Female-specific histamine-binding protein 2 is a tick protein that captures histamine during feeding.

Target sequence: MKLLILSLALVLALSQVKGNQPDWADEAANGAHQDAWKSLKADVENVYYMVKATYKNDPVWGNDFTCVGVMANDVNEDEKSIQAEFLFMNNADTNMQFATEKVTAVKMYGYNRENAFRYETEDGQVFTDVIAYSDDNCDVIYVPGTDGNEEGYELWTTDYDNIPANCLNKFNEYAVGRETRDVFTSACLE

Starting minibinder: DRYLRLFRDDDGDLMLEVAFEVDGEPRPFVLATMPEEELENLDSDDVDDFFDEAEDRLRDIAAEDDVDEDIVESIFGALRILRKMVKEALRKR

The predicted pose of the binder on its target:
């Protein structure tokens, strides 16, 4: 009985360690598509629209958020930071809302190059979101769901009517088994 | 408490409104308008003129009401995004 209980506890502990890092978090295999600083700087010239997500509530955009768009401002090369300017809607108000957050490129999962975005809310909470897959004009972002926020995936594009197939395929692959919803559509601008 | 609203009024005119707190009170401000007649042949330059008007009006409000600089910068950022969104929607028509 003692030995059986010990063995079960060890198996559970090992399972929990493995489950903390997504399979796509492999810099040797995927790092070419996970350059966070390059991705943040791309937001300076174009609006990025969140076209799909697998979760509903966010500390910045609120509950049941929709119509999320972002641009970067105030690029700081030394810090690898930008000021992110957001437009969004949520269930608290039918009007479009706006927010500004400083976003810094950081390293997650033992990477040698920055693969994630860190930001701090007005309340002083710190969040880190991770690039799962990035390409020209689109990003698949993983939200780890730490500190009580929701875990999930986001799909961002520069064209809300034409989602690049490579990012859509990665989003669908990584979000398999999750409920997916549209966030930004042409209805947002009517 | 704070929002940005782009809408048509009862006459069909396009209106851009921002709301935020001034002296602890939420206050709405109309930043720009465009007559309904101009909407039928709207081009990218018309959109730029509309948002340039909005930015100029925001500067006047900020100087007049001693508004928090962080809020003003955030509104300028929102206007930059919304301008690009509108121009992209126009291009797709």
């Amino acid at each position: 009985m003692k030995l059986l209980i010990l063995s079960l506890a060890l198996v559970l502990a090992l399972s929990q360690v493995k489950g903390n890092q997504p399979d796509w978090a492999d810099e040797a295999a995927n790092g070419a598509h996970q350059d966070a600083w390059k991705s943040l700087k791309a937001d300076v010239e174009n609006v990025y629209y969140m076209v799909k997500a697998t979760y509903k509530n966010d500390p910045v955009w609120g509950n049941d958020f929709t119509c999320v768009g972002v641009m970067a401002n105030d690029v700081n090369e030394d810090e690898k930071s930008i000021q992110a300017e957001f437009l969004f809607m949520n269930n608290a108000d039918t009007n479009m809302q706006f927010a500004t957050e400083k976003v810094t490129a950081v390293k997650m999962y033992g990477y040698n190059r920055e693969n994630a975005f860190r930001y701090e809310t007005e309340d002083g909470q710190v969040f880190t979101d991770v690039i799962a897959y990035s390409d020209d004009n689109c990003d698949v972002i993983y939200v780890p769901g730490t500190d009580g926020n929701e875990e999930g995936y986001e799909l961002w594009t520069t064209d809300y009517d034409n989602i690049p197939a490579n990012c859509l395929n990665k989003f669908n692959e990584y979000a398999v088994g999750r409920e997916t919803r549209d966030v930004f559509t042409s209805a947002c601008l009517e | 408490d704070r929002y940005l609203r782009l809408f048509r009024d009862d006459d069909g005119d396009l209106m851009l409104e921002v709301a935020f707190e001034v002296d602890g009170e939420p206050r709405p401000f109309v930043l720009a308008t465009m007559p309904e007649e101009e909407l039928e042949n709207l081009d990218s330059d018309d959109v730029d003129d509309f948002f340039d008007e909005a930015e100029d009006r925001l500067r006047d409000i900020a100087a007049e009401d001693d508004v928090d600089e962080d809020i003003v910068e955030s509104i300028f950022g929102a206007l930059r995004i919304l301008r690009k969104m509108v121009k992209e929607a126009l291009r797709k028509r």

The site was mainly a sheet surface bearing the target's Met71, Leu87 and Phe98, bordered by Val47, Leu189 and an acidic loop containing Asp159 and Asp161. The binder met it with its first strand and second helix.

All structures and binding outcomes here were computed, and none was tested experimentally. Each round edited the parent, the best binder so far.

## Round 1

Changing isoleucine 75 to leucine, leucine 82 to serine and lysine 92 to arginine weakened the modelled interaction. Binder Leu75 and Arg92 largely preserved their predecessors' contacts, but the small, polar Ser82 hardly reached target Leu87, suggesting lost hydrophobic packing.

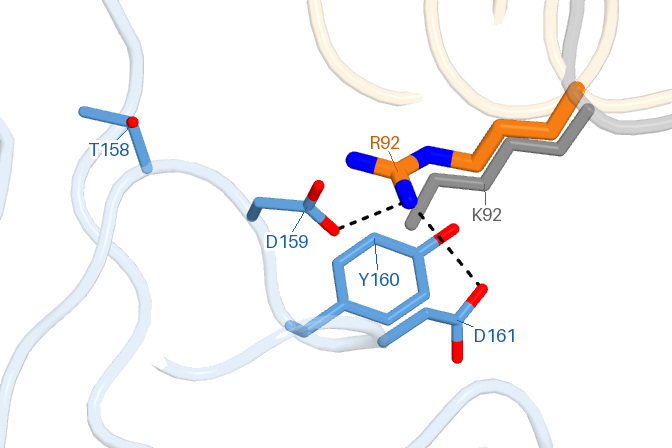
Lysine 92 to arginine beside target Asp159 and Asp161, with the old side chain gray, the new orange and target residues blue. In every panel, a dashed line is a polar contact in that particular model; the text follows the consensus of the predictions, so the two can differ.

## Round 2

With serine 74 to alanine, glycine 77 to alanine, alanine 89 to leucine and lysine 92 to tryptophan, predicted binding was much weaker. Binder Ala74 could not hydrogen-bond to target Thr100, and uncharged Trp92 forfeited the salt bridges to target Asp159 and Asp161. Both losses probably mattered.

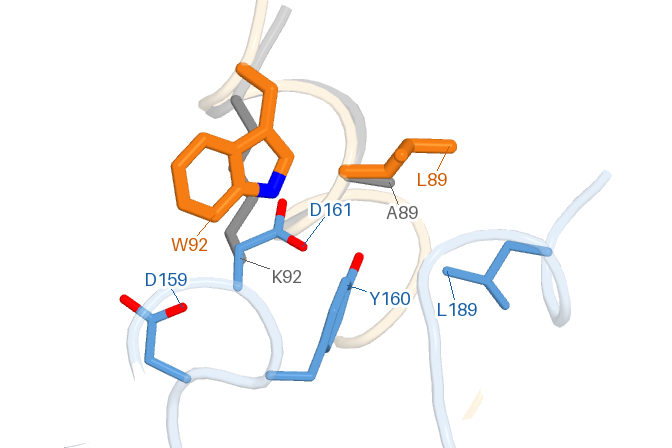
Lysine 92 to tryptophan and alanine 89 to leucine near target Asp159, Asp161 and Leu189.

## Round 3

The calculation strongly disfavored arginine 2 to alanine, leucine 4 to lysine, methionine 85 to aspartate and glutamate 88 to aspartate. No reliable binding arrangement emerged. Binder Leu4 and Met85 had covered hydrophobic target surface, where charges would likely be costly to bury.

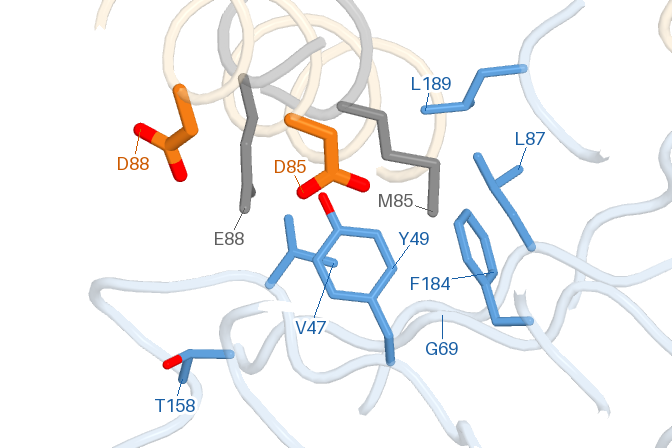
Methionine 85 to aspartate and glutamate 88 to aspartate, overlaid on the parent's pose near target Tyr49, Leu87 and Leu189.

## Round 4

A variant combining arginine 2 to glutamate, tyrosine 3 to proline and alanine 78 to proline underperformed badly in silico. The binder lost its salt bridge to target Glu122 and its Tyr3 contact with target Asn95. Proline, lacking a backbone amide hydrogen, may also have disturbed both strand and helix.

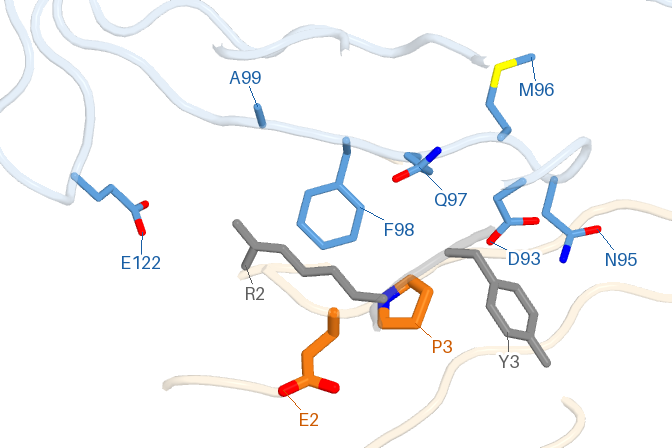
Arginine 2 to glutamate and tyrosine 3 to proline near target Asn95, Phe98 and Glu122.

## Round 5

Together, arginine 2 to isoleucine, serine 74 to phenylalanine and alanine 78 to tyrosine were expected to reduce affinity sharply. Binder Tyr78 gained contacts, including hydrogen bonds, but Val18 and Ile75 lost touch with target Phe98, and the bridge to target Glu122 disappeared. The new rings may have crowded the interface.

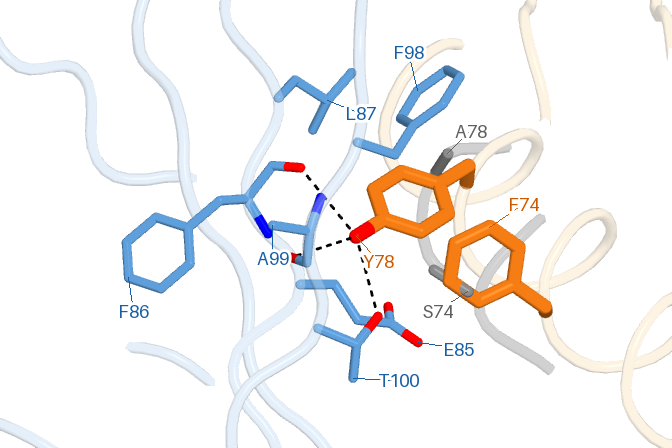
Alanine 78 to tyrosine and serine 74 to phenylalanine around target Phe98 and Thr100.

## Round 6

Arginine 5 to glutamate, serine 74 to histidine, isoleucine 81 to phenylalanine and methionine 85 to proline made the modelled interaction far weaker. The binder could not be placed with confidence. Proline was a plausible culprit, interrupting the helix where binder Met85 had reached target Tyr49, Phe184 and Leu189.

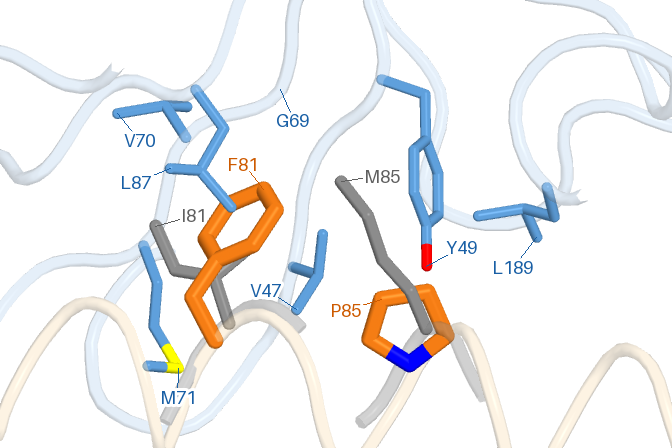
Isoleucine 81 to phenylalanine and methionine 85 to proline near target Tyr49, Met71 and Leu87.

## Round 7

The calculation disfavored tyrosine 3 to valine, arginine 5 to threonine, arginine 80 to alanine and lysine 92 to histidine. Binder Val3 only grazed target Asn95. Binder His92, usually neutral, hydrogen-bonded to target Asp161, probably a poor substitute for lysine's salt bridges.

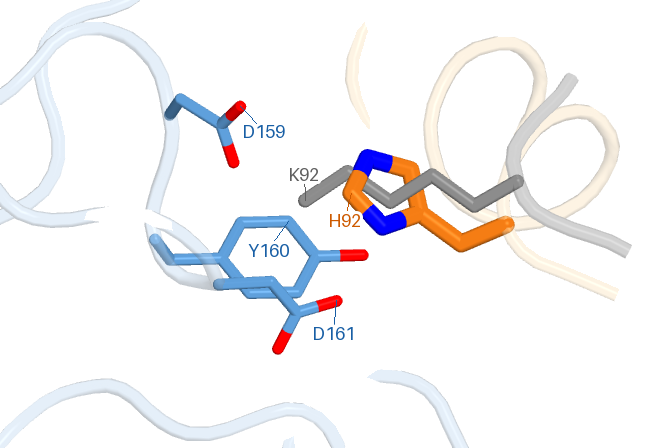
Lysine 92 to histidine beside target Asp159, Tyr160 and Asp161.

## Round 8

Predicted binding fell steeply with tyrosine 3 to aspartate, serine 74 to tyrosine, alanine 78 to isoleucine and glutamate 88 to leucine. With no dependable model of the complex, the cause was uncertain, though binder positions 74 and 78 again carried extra bulk where they had faced target Phe98.

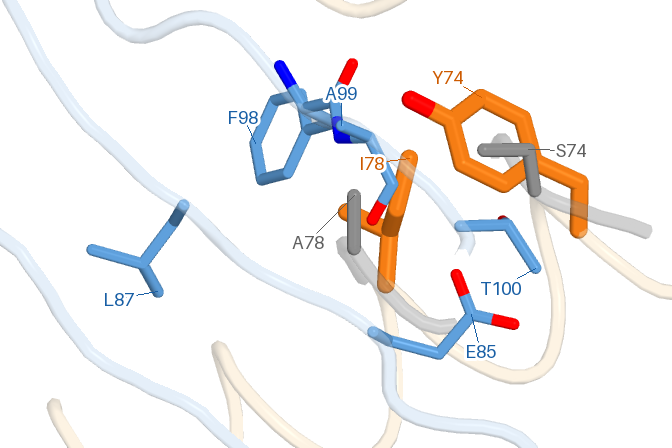
Serine 74 to tyrosine and alanine 78 to isoleucine near target Phe98 and Thr100.

## Round 9

Glutamate 73 to histidine, lysine 84 to isoleucine and glutamate 88 to leucine left predicted affinity essentially unchanged, so the parent stayed. Binder His73 added hydrogen bonds, while Leu88 removed a like charge near target Asp159 and met target Tyr160 and Leu189. Losing the contact between binder Met85 and target Leu87 may have offset these gains.

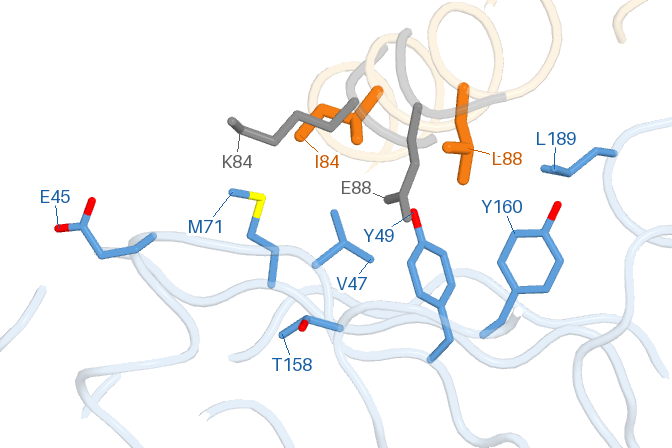
Lysine 84 to isoleucine and glutamate 88 to leucine near target Met71, Tyr160 and Leu189.

## Round 10

A design with serine 74 to alanine, arginine 80 to serine, isoleucine 81 to tyrosine and lysine 92 to methionine was predicted to bind far more weakly. Binder Tyr81 hydrogen-bonded to the target backbone at Gly69 and Val70. That apparently could not compensate for losses that included the Thr100 hydrogen bond and the salt bridges to the target's acidic loop.

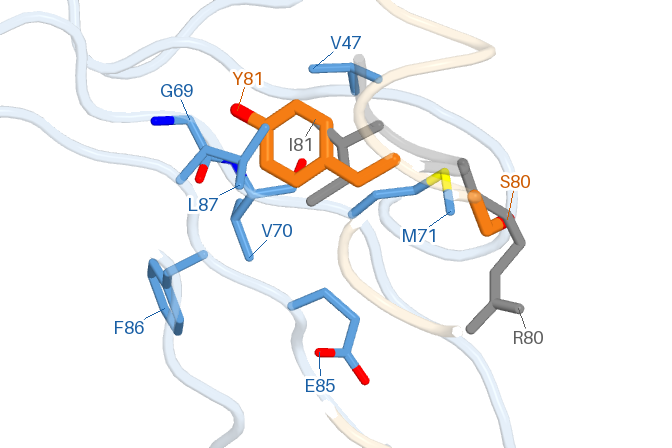
Isoleucine 81 to tyrosine and arginine 80 to serine near target Gly69, Val70 and Met71.

## Round 11

The combination of leucine 4 to histidine, arginine 80 to aspartate and leucine 82 to serine greatly underperformed in silico. Binder His4 kept the backbone hydrogen bond to target Met96 but lost contact with Phe98, while binder Ser82 again fell short of target Leu87. Both sites seemed to need hydrophobic cover.

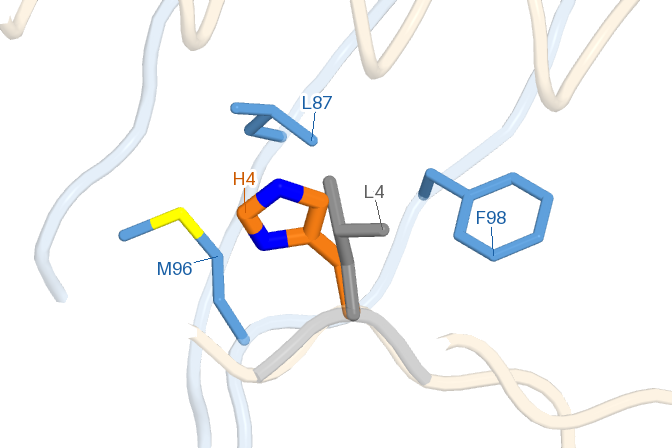
Leucine 4 to histidine near target Leu87, Met96 and Phe98.

## Round 12

Arginine 2 to lysine, arginine 5 to lysine, glutamate 73 to lysine and isoleucine 81 to valine strengthened the modelled interaction, and all were carried forward. Binder Lys73 formed a salt bridge with target Asp74, and binder Lys2 gave up target Glu122 but hydrogen-bonded to Phe98's backbone. The smaller binder Val81 still met target Val47, Met71 and Leu87. The charge reversal plausibly helped, but was not tested alone.

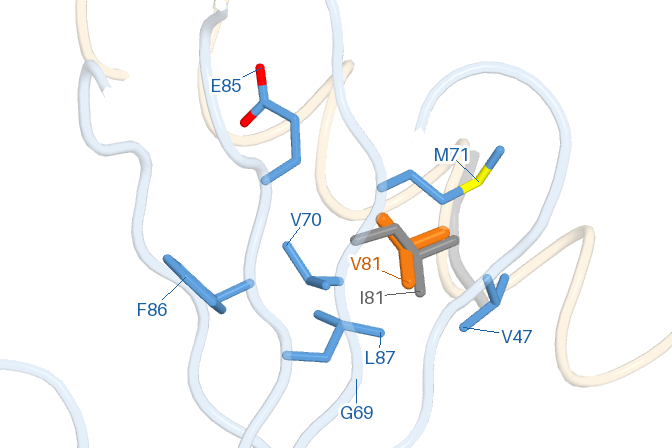
Isoleucine 81 to valine among target Val47, Met71 and Leu87.

## Round 13

Lysine 2 to alanine, tyrosine 3 to glycine, leucine 4 to tyrosine and leucine 82 to phenylalanine were strongly disfavored by the calculation. Binder Tyr4 reached target Leu87 and Phe98, but the backbone hydrogen bonds to target Met96 and Phe98 vanished. Flexible glycine may have loosened the strand.

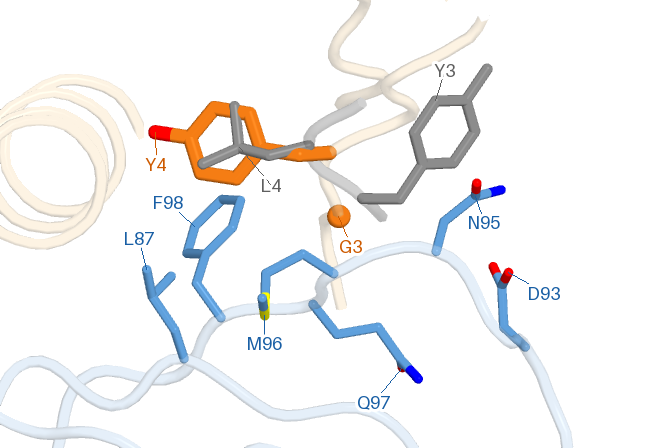
Leucine 4 to tyrosine and tyrosine 3 to glycine near target Asn95, Met96 and Phe98.

## Round 14

With isoleucine 75 to valine, leucine 82 to tyrosine and lysine 84 to glutamate, the binder was predicted to bind more tightly and became the parent. Binder Val75 still touched target Phe98, Tyr82 covered target Leu87, and Glu84 lay against target Val47 and Met71. A hydrogen bond to target Glu45 and some Phe98 packing were lost, so the contacts did not explain the gain.

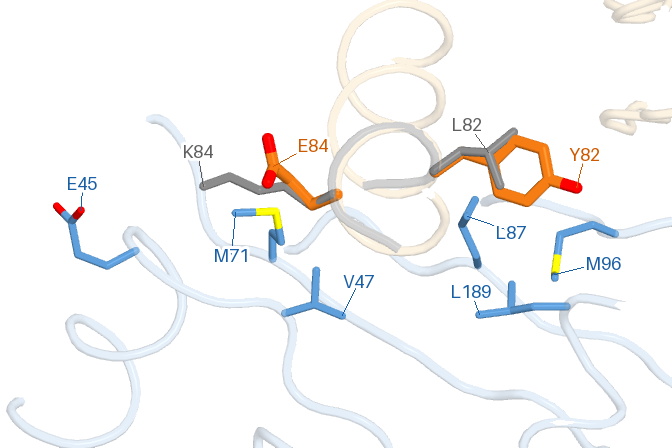
Lysine 84 to glutamate and leucine 82 to tyrosine near target Val47, Met71 and Leu87.

## Round 15

Leucine 4 to serine, glycine 77 to alanine, alanine 89 to glycine and lysine 92 to arginine were expected to reduce affinity. Binder Arg92 retained the salt bridges, and new polar contacts appeared. However, binder Ser4 left target Phe98 and binder Gly89 only brushed target Leu189, again suggesting a cost from lost packing.

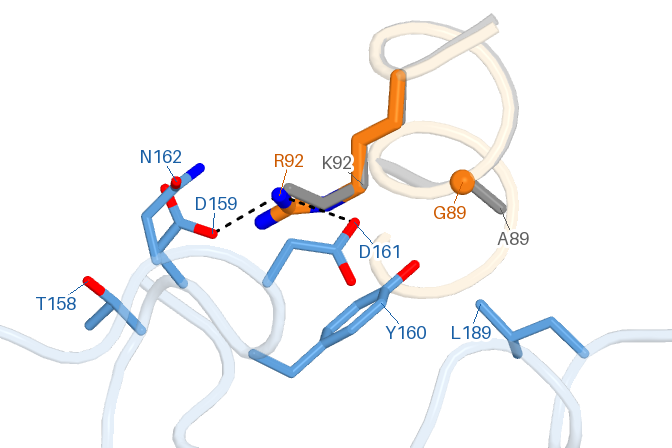
Lysine 92 to arginine and alanine 89 to glycine near target Asp159, Asp161 and Leu189.

## Round 16

The modelled interaction became much weaker with tyrosine 3 to tryptophan, alanine 78 to asparagine, arginine 80 to histidine and glutamate 88 to lysine. Binder Trp3 made no consistent contact, and His80 lacked the hydrogen bonds that the parent's Arg80 made to the target backbone at Val44 and Ala72. New hydrogen bonds from binder Asn78 and Lys88 apparently did not compensate.

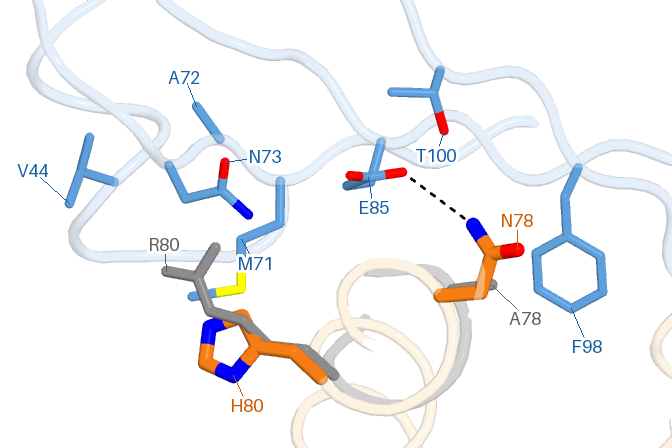
Alanine 78 to asparagine and arginine 80 to histidine near target Val44, Ala72 and Glu85.

## What the target wants

The best design came from round 14 and included the round 12 edits.

Final sequence: DKYLKLFRDDDGDLMLEVAFEVDGEPRPFVLATMPEEELENLDSDDVDDFFDEAEDRLRDIAAEDDVDEDIVKSVFGALRVYREMVKEALRKR

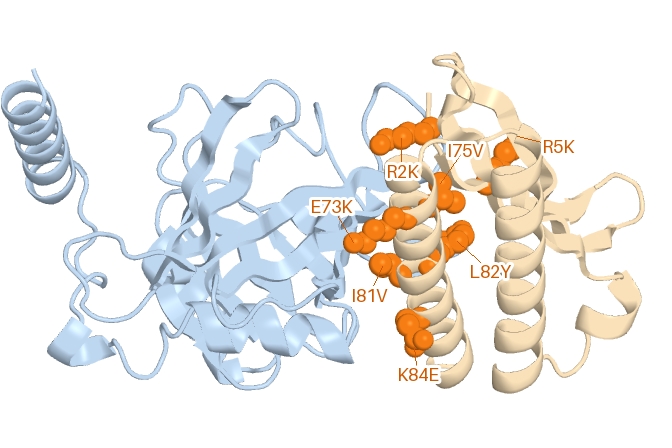
The final complex, with the target pale blue, the binder pale orange and side chains changed from the start as orange spheres.

Because edits came in groups, preferences at single positions remain inferences. The predictions favored a hydrophobic centre: binder Leu4 and Val75 against target Phe98, a compact Val81 beside target Met71, a sizeable side chain such as Tyr82 over target Leu87, and Met85 reaching target Tyr49, Phe184 and Leu189. They also favored keeping binder Ser74 and Ala78 small, with the serine hydrogen-bonding to target Thr100.

Around that centre, the favored design paired binder Lys73 with target Asp74 and binder Lys92 with target Asp159 and Asp161. Its Arg80 hydrogen-bonded to the target backbone, and its first strand held Tyr3 against target Asn95 and Leu4's backbone against target Met96.

The calculation disfavored variants with prolines in the binding strand or helix, bulk at binder positions 74 and 78, polar or charged replacements at 4 and 85, serine at 82, or no positive charge at 92.